# Shaping a minibinder against an F420-dependent oxidoreductase

How does a small protein cover exposed aromatic and aliphatic side chains while also accommodating the charged groups around them? That is the problem posed by this site on a TIGR03618 family F420-dependent PPOX class oxidoreductase from the Terrabacteria group. All structures and binding effects here are computed, so treat them as plausible estimates rather than measurements.

Target sequence: MGMANQRSQVVMSPDEVDTFLTQQRSSTVATMGPNGQVHLVAMWYAWLDGHVWLETKAKSQKVVNLRRDPRMSFLVETGHTYDQLRGVSLEGNGVVVDDEKTVWDVCVNVFERYNAPYTEELRPFVELMAKNRVVVRLDVDRVRSWDHRKLGLDPLELGGSTAAFLD

Starting binder, 75 residues: MTNEELLERIVATLRKMPGEEAIRRMQQTARALSAQGDIDIEVEVEKNEEGSKLIIEVDFKDEGEYFYYEVEYKN

Co-folded model of the target and the binder:
Amino acid sequence: MGMANQRSQVVMSPDEVDTFLTQQRSSTVATMGPNGQVHLVAMWYAWLDGHVWLETKAKSQKVVNLRRDPRMSFLVETGHTYDQLRGVSLEGNGVVVDDEKTVWDVCVNVFERYNAPYTEELRPFVELMAKNRVVVRLDVDRVRSWDHRKLGLDPLELGGSTAAFLD
Amino acid sequence: MTNEELLERIVATLRKMPGEEAIRRMQQTARALSAQGDIDIEVEVEKNEEGSKLIIEVDFKDEGEYFYYEVEYKN
Repeated sequence: MGMANQRSQVVMSPDEVDTFLTQQRSSTVATMGPNGQVHLVAMWYAWLDGHVWLETKAKSQKVVNLRRDPRMSFLVETGHTYDQLRGVSLEGNGVVVDDEKTVWDVCVNVFERYNAPYTEELRPFVELMAKNRVVVRLDVDRVRSWDHRKLGLDPLELGGSTAAFLD
Repeated sequence: MTNEELLERIVATLRKMPGEEAIRRMQQTARALSAQGDIDIEVEVEKNEEGSKLIIEVDFKDEGEYFYYEVEYKN
């Protein structure tokens, strides 16, 4: 059983990546800090028009970082046992966008993913969330993915010292 | 739109909601915005036998503007 063969067996199709990103909640985002230190942050994200988007305060450190060096990586993963591990890793460049319509559309998508279906009555809440915000579009150069459920292993029991703390 | 006009629209929307939903929505909004540090929202709820009072304080720190609202809901 070769590692390269197992890796290709677990790769997600484009439709599976779409489904996974639609369904997941929290991501880890990497940007390049001023001294070359990788900066990591946990973020909610939009999945819209075939792109990952982040919305953030216009004056945030991550926006400063991206204007200097646009390299950005994005990771979403889940699973607690080897047979259930899934993830998507995107590598590319973050493009800062401040167009009002785009900011709005992304903020509505984030609102719907994490709060509630959008209705016109809720407009003022999304307007408040979007105040002084910009968005970052991830222009992807490389996709990596894995879904270990494709390995066909017998189900593994959750074990180890951390098992009692999982929600 | 001014910050006051925006908040007046939010308060108008809260008045149209059932009280439990309005409280939950406003608490969720306050938590989401406080994480980014430019807008602080404090939400307090006072309950008595007649109903609930939702108290909202909003501090737009970058602009130095502060607003206070109360919304009442009858049982």

Each step mutates the binder and compares it with the reference, the best design so far.

## Step 1: N3W and D38Y

N3W with D38Y is strongly disfavored by the calculation. In the reference, binder N3 hydrogen-bonds to target K131, and loop residue D38 forms a salt bridge with target R133. Bulky aromatics probably replace these polar partners poorly, although the variant cannot be placed reliably.

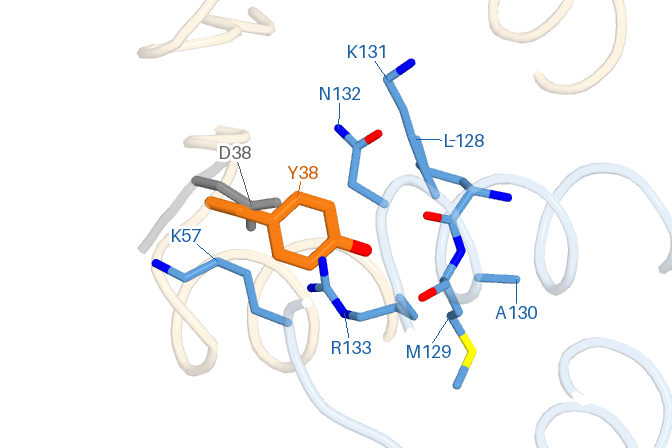
D38Y, overlaid on the reference pose near target K57 and R133, with the old side chain gray, the new one orange and target residues blue. These views use one predicted model apiece and draw its polar contacts as dashes; only those that persist from model to model count as bonds in the text.

## Step 2: R9L and I10F

With R9L and I10F in helix 1, the modelled interaction gets much weaker. Leucine gives up the salt bridge to target E127 and only grazes P124. Phenylalanine meets the same target residues as isoleucine: P124, F125 and L128. Either the lost charge or the added bulk could be responsible.

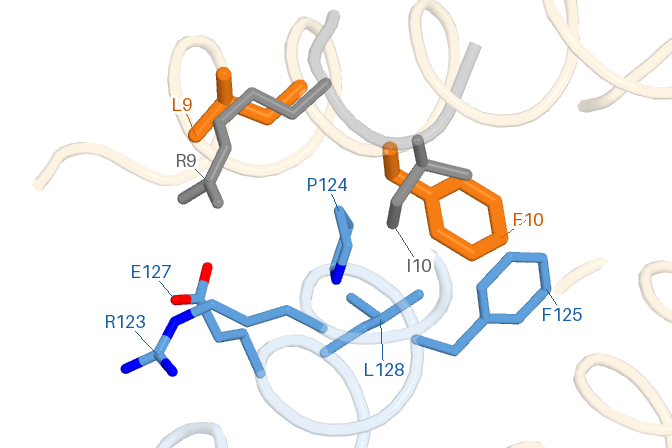
R9L and I10F beside target P124, F125, E127 and L128.

## Step 3: R25K, L33I and F60Q

R25K, L33I and F60Q are predicted to impair binding severely. Binder R25 originally lies against target L122 and F125, while binder L33 and F60 cover target L128. No dependable pose emerges, but putting an amide in place of the phenyl ring may weaken that hydrophobic cover.

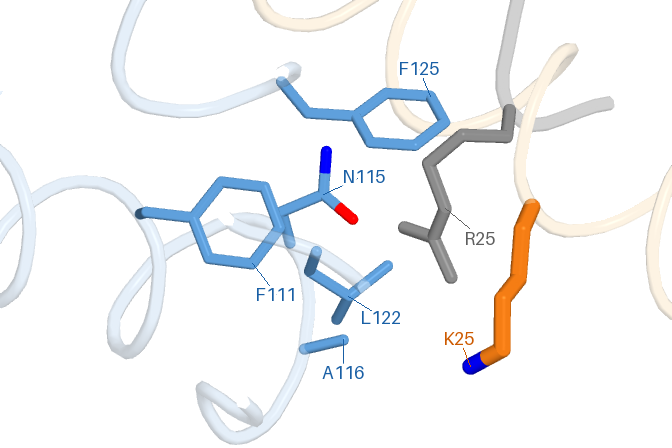
R25K near target L122 and F125.

## Step 4: N3D and Q36R

N3D and Q36R leave predicted binding about the same, and neither is kept. Binder D3 gains a salt bridge to target K131. R36 exchanges hydrogen bonds with target K57 for ones to the M129 and K131 backbone, but brings positive charge close to R133, which loses its bridge to binder D38. Gains and losses may cancel.

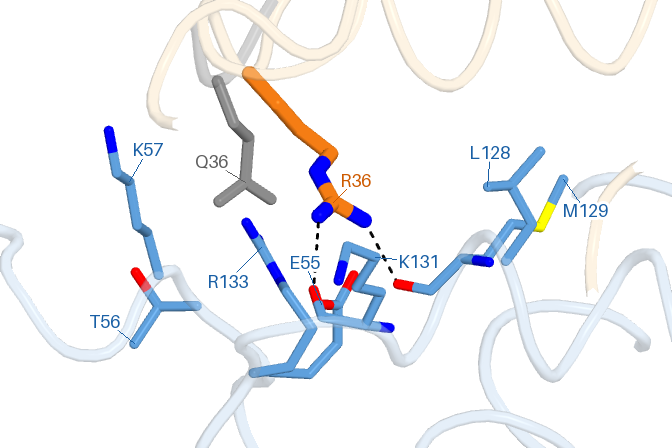
Q36R among target K57, M129, K131 and R133.

## Step 5: I10W and T13M

The calculation heavily disfavors I10W with T13M. Both original helix 1 residues rest against target F125, where larger side chains may not fit. The variant's placement is too uncertain to confirm this.

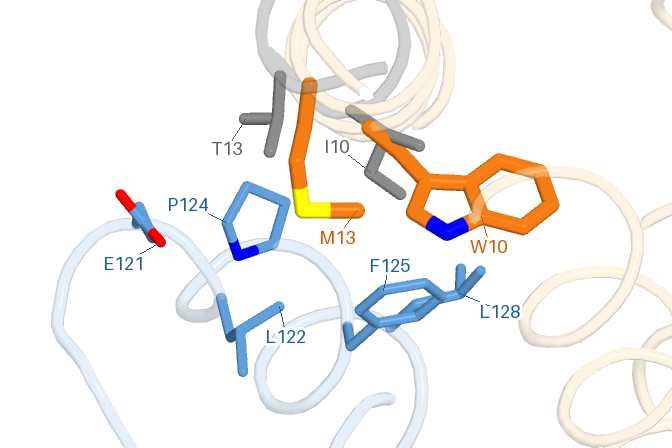
I10W and T13M facing target E121, P124, F125 and L128.

## Step 6: R9F, D38N and I39V

R9F, D38N and I39V make the modelled interaction far weaker, with no trustworthy pose. Binder I39 only brushes target L128 in the reference. The likelier cost is removing the charges that pair binder R9 with target E127 and binder D38 with target R133.

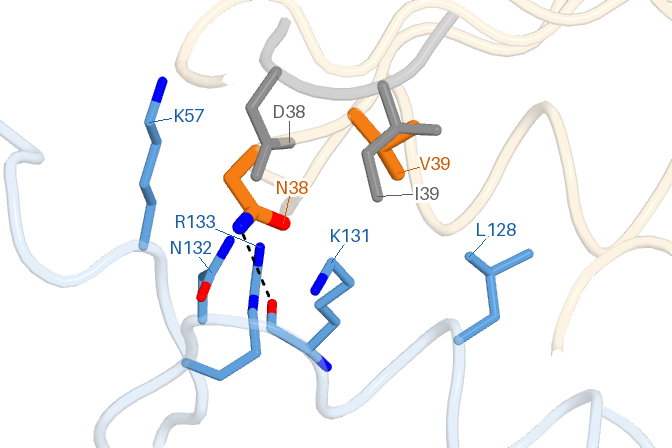
D38N and I39V near target K57, L128 and R133.

## Step 7: R25I and L33V

R25I and L33V, in helix 2, are predicted to improve binding, and both enter the reference. Isoleucine keeps the contact with target F125 without bringing a charge to it, while valine touches target M129 as well as L128. Binder Q28 and T29 now reach target N115 and F125, respectively, suggesting that the helix settles more snugly. The salt bridge from binder E63 to target K131 is lost.

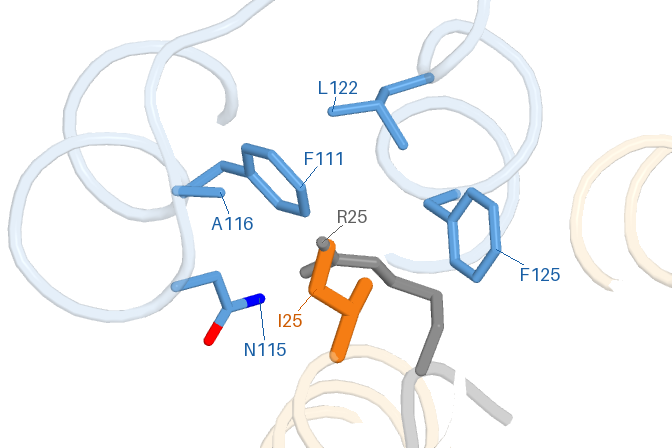
R25I beside target N115, L122 and F125.

## Step 8: Q28F and T29L

The modelled interaction gets stronger with Q28F and T29L, which are carried forward. Where glutamine touched target N115, phenylalanine also reaches W44, F111, Y114 and M129. Leucine extends threonine's contact with target F125 to L128 and M129. Both put nonpolar surface against a largely hydrophobic patch, which plausibly explains their joint gain.

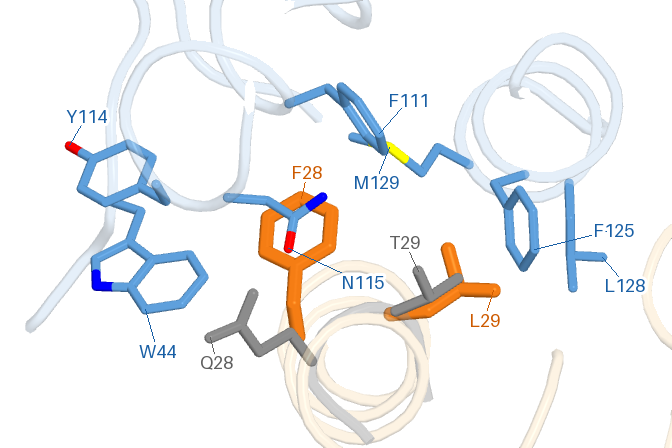
Q28F and T29L against target W44, F111, Y114, F125 and M129.

## Step 9: L6I and F28M

L6I with F28M is disfavored by the calculation. Isoleucine retains target L128 but loses P124 and E127. Methionine merely skims target W44, Y114 and N115, suggesting that a flexible hydrophobic chain fills this pocket less well than a flat ring.

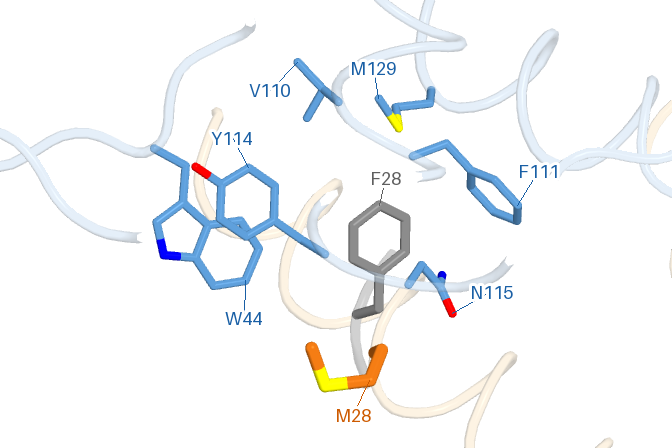
F28M among target W44, F111, Y114 and N115.

## Step 10: M26W, F28W and R31D

The calculation favors M26W, F28W and R31D, and this variant becomes the reference. Binder W26 covers target L128 in addition to F125. The larger ring of W28 keeps phenylalanine's partners and adds target V110, while D31 gives up arginine's contact with target W44. Binder I25 also gains a backbone hydrogen bond to target N115. Broader aromatic packing is a reasonable explanation, though no mutation is tested alone.

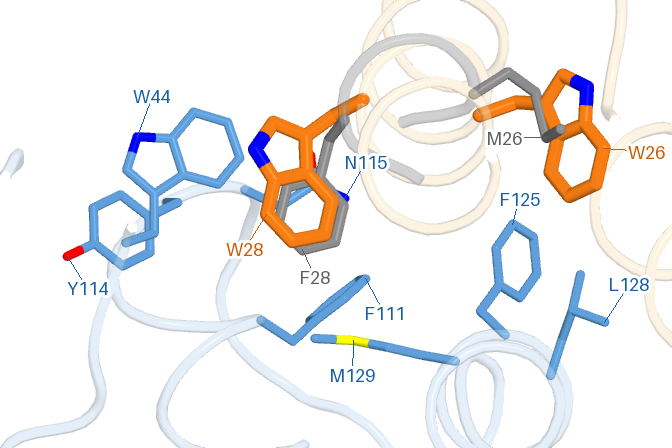
M26W and F28W with target W44, F111, Y114, F125 and L128.

## Step 11: L29F and F60P

L29F and F60P are predicted to impair binding greatly. In the reference, binder L29 sits against target F125 and M129, and binder F60 against target L128 and K131. The new arrangement is uncertain, but phenylalanine may crowd the interface, and proline, lacking a backbone NH, may disrupt strand 2.

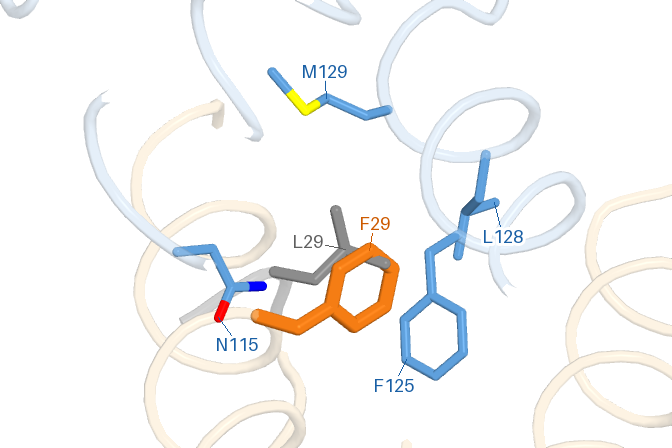
L29F near target F125, L128 and M129.

## Step 12: I25V and L29K

With I25V and L29K, the modelled interaction weakens sharply. Valine keeps target F125 but loses A116 and the hydrogen bond to N115. Lysine leaves target F125 and M129 for F111, and probably pays a price for bringing charge into nonpolar surroundings.

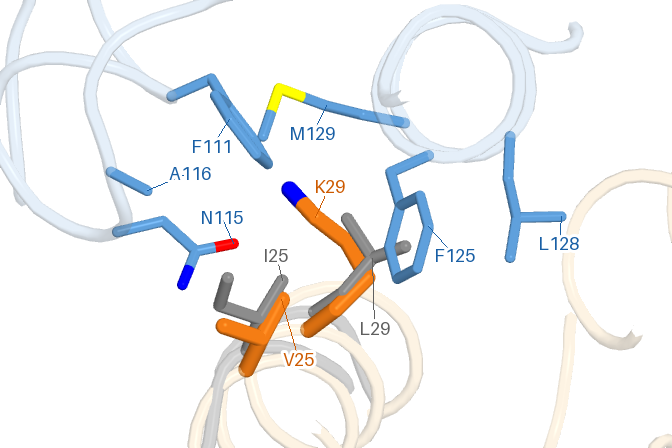
I25V and L29K beside target F111, N115, A116 and F125.

## Step 13: L29F and Q36S

Pairing L29F with Q36S is strongly disfavored by the calculation. Phenylalanine adds contacts with target F111 and L128. Serine keeps a backbone hydrogen bond to target K57 and bonds to R133, but loses glutamine's packing against T56, K57 and R133. That loss may matter, or the ring may fit poorly despite touching more of the target.

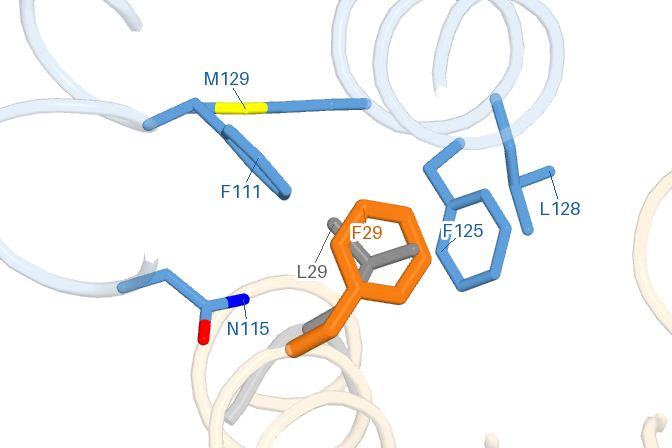
L29F among target F111, F125, L128 and M129.

## Step 14: I25L and W28Q

I25L and W28Q weaken the modelled interaction. Leucine lies against target F111, N115 and F125, but glutamine hardly reaches Y114 and N115, and binder R24 loses its hydrogen bonds to target N115. Vacating the aromatic pocket is the likely cost.

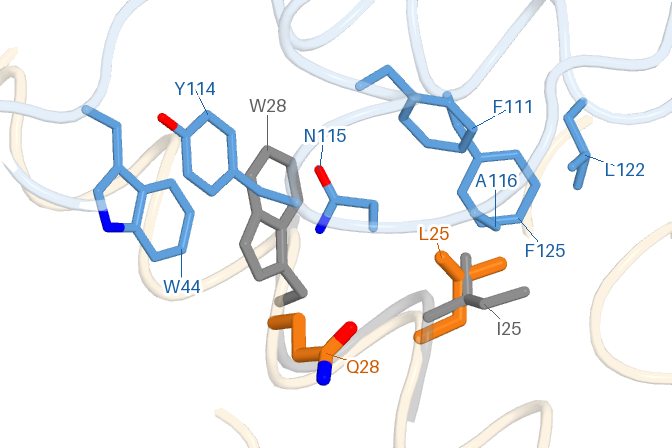
I25L and W28Q near target W44, Y114, N115 and F125.

## Step 15: W28N and Y73F

W28N with Y73F is predicted to impair binding. Binder position 73, in strand 3, makes no lasting target contact in either form. Asparagine hydrogen-bonds to the backbone of target Y114, apparently too little to replace tryptophan's packing.

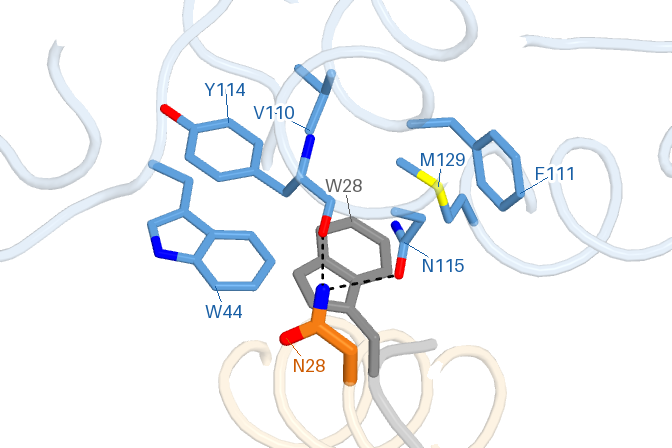
W28N among target W44, V110, F111 and Y114.

## Step 16: R9G, R24S and I25H

The calculation disfavors R9G, R24S and I25H. Glycine loses the salt bridge to target E127, and serine loses the hydrogen bonds to target N115. Histidine bonds to N115 and still touches F125, but seemingly cannot compensate.

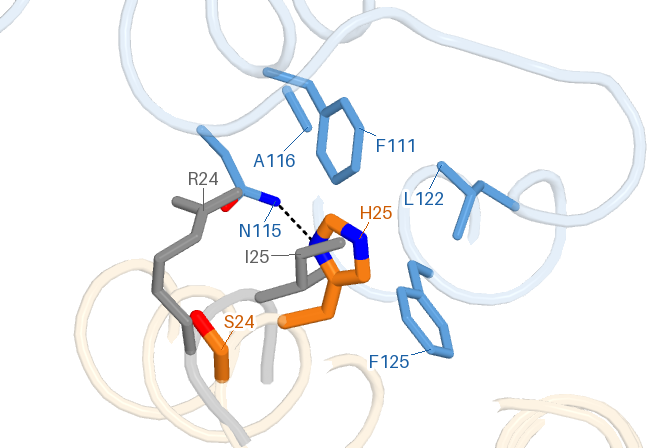
R24S and I25H beside target N115, A116 and F125.

## The best design

The step 10 variant ranks highest, with a confidently modelled interface and predicted binding far better than the start. It carries R25I, M26W, Q28W, T29L, R31D and L33V.

Final sequence: MTNEELLERIVATLRKMPGEEAIRIWQWLADAVSAQGDIDIEVEVEKNEEGSKLIIEVDFKDEGEYFYYEVEYKN

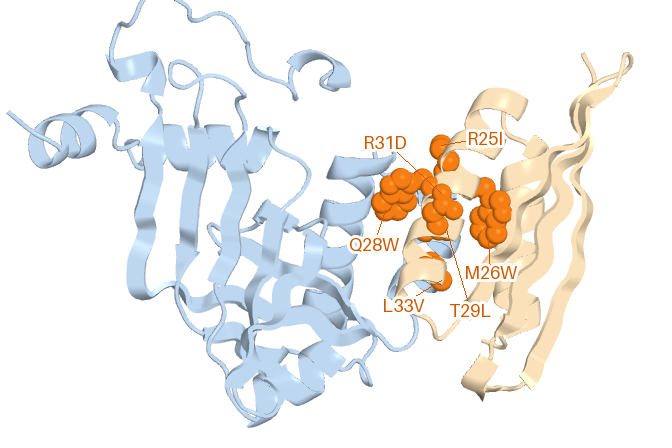
The final complex, with the target pale blue, the binder pale orange and side chains that differ from the start as orange spheres.

## What this target wants

The predictions favor a hydrophobic face on binder helix 2. Position 28 suits a large aromatic against target W44, V110, F111 and Y114. Binder I25, W26 and L29 gather around target F125, while L6, I10, L14 and F60 extend the nonpolar cover over target F125 and L128.

Around this core, the favored design keeps polar partners: binder R9 with target E127, binder R24 with target N115, binder Q36 with target K57, binder D38 with target R133, and binder N3 and E63 with target K131.

Because mutations come in groups, the cautions are inferences. The predictions argue against nonaromatic residues at binder position 28, lysine or phenylalanine at 29, aromatics at 10, glutamine or proline at 60, and removing the charges at 9 and 38.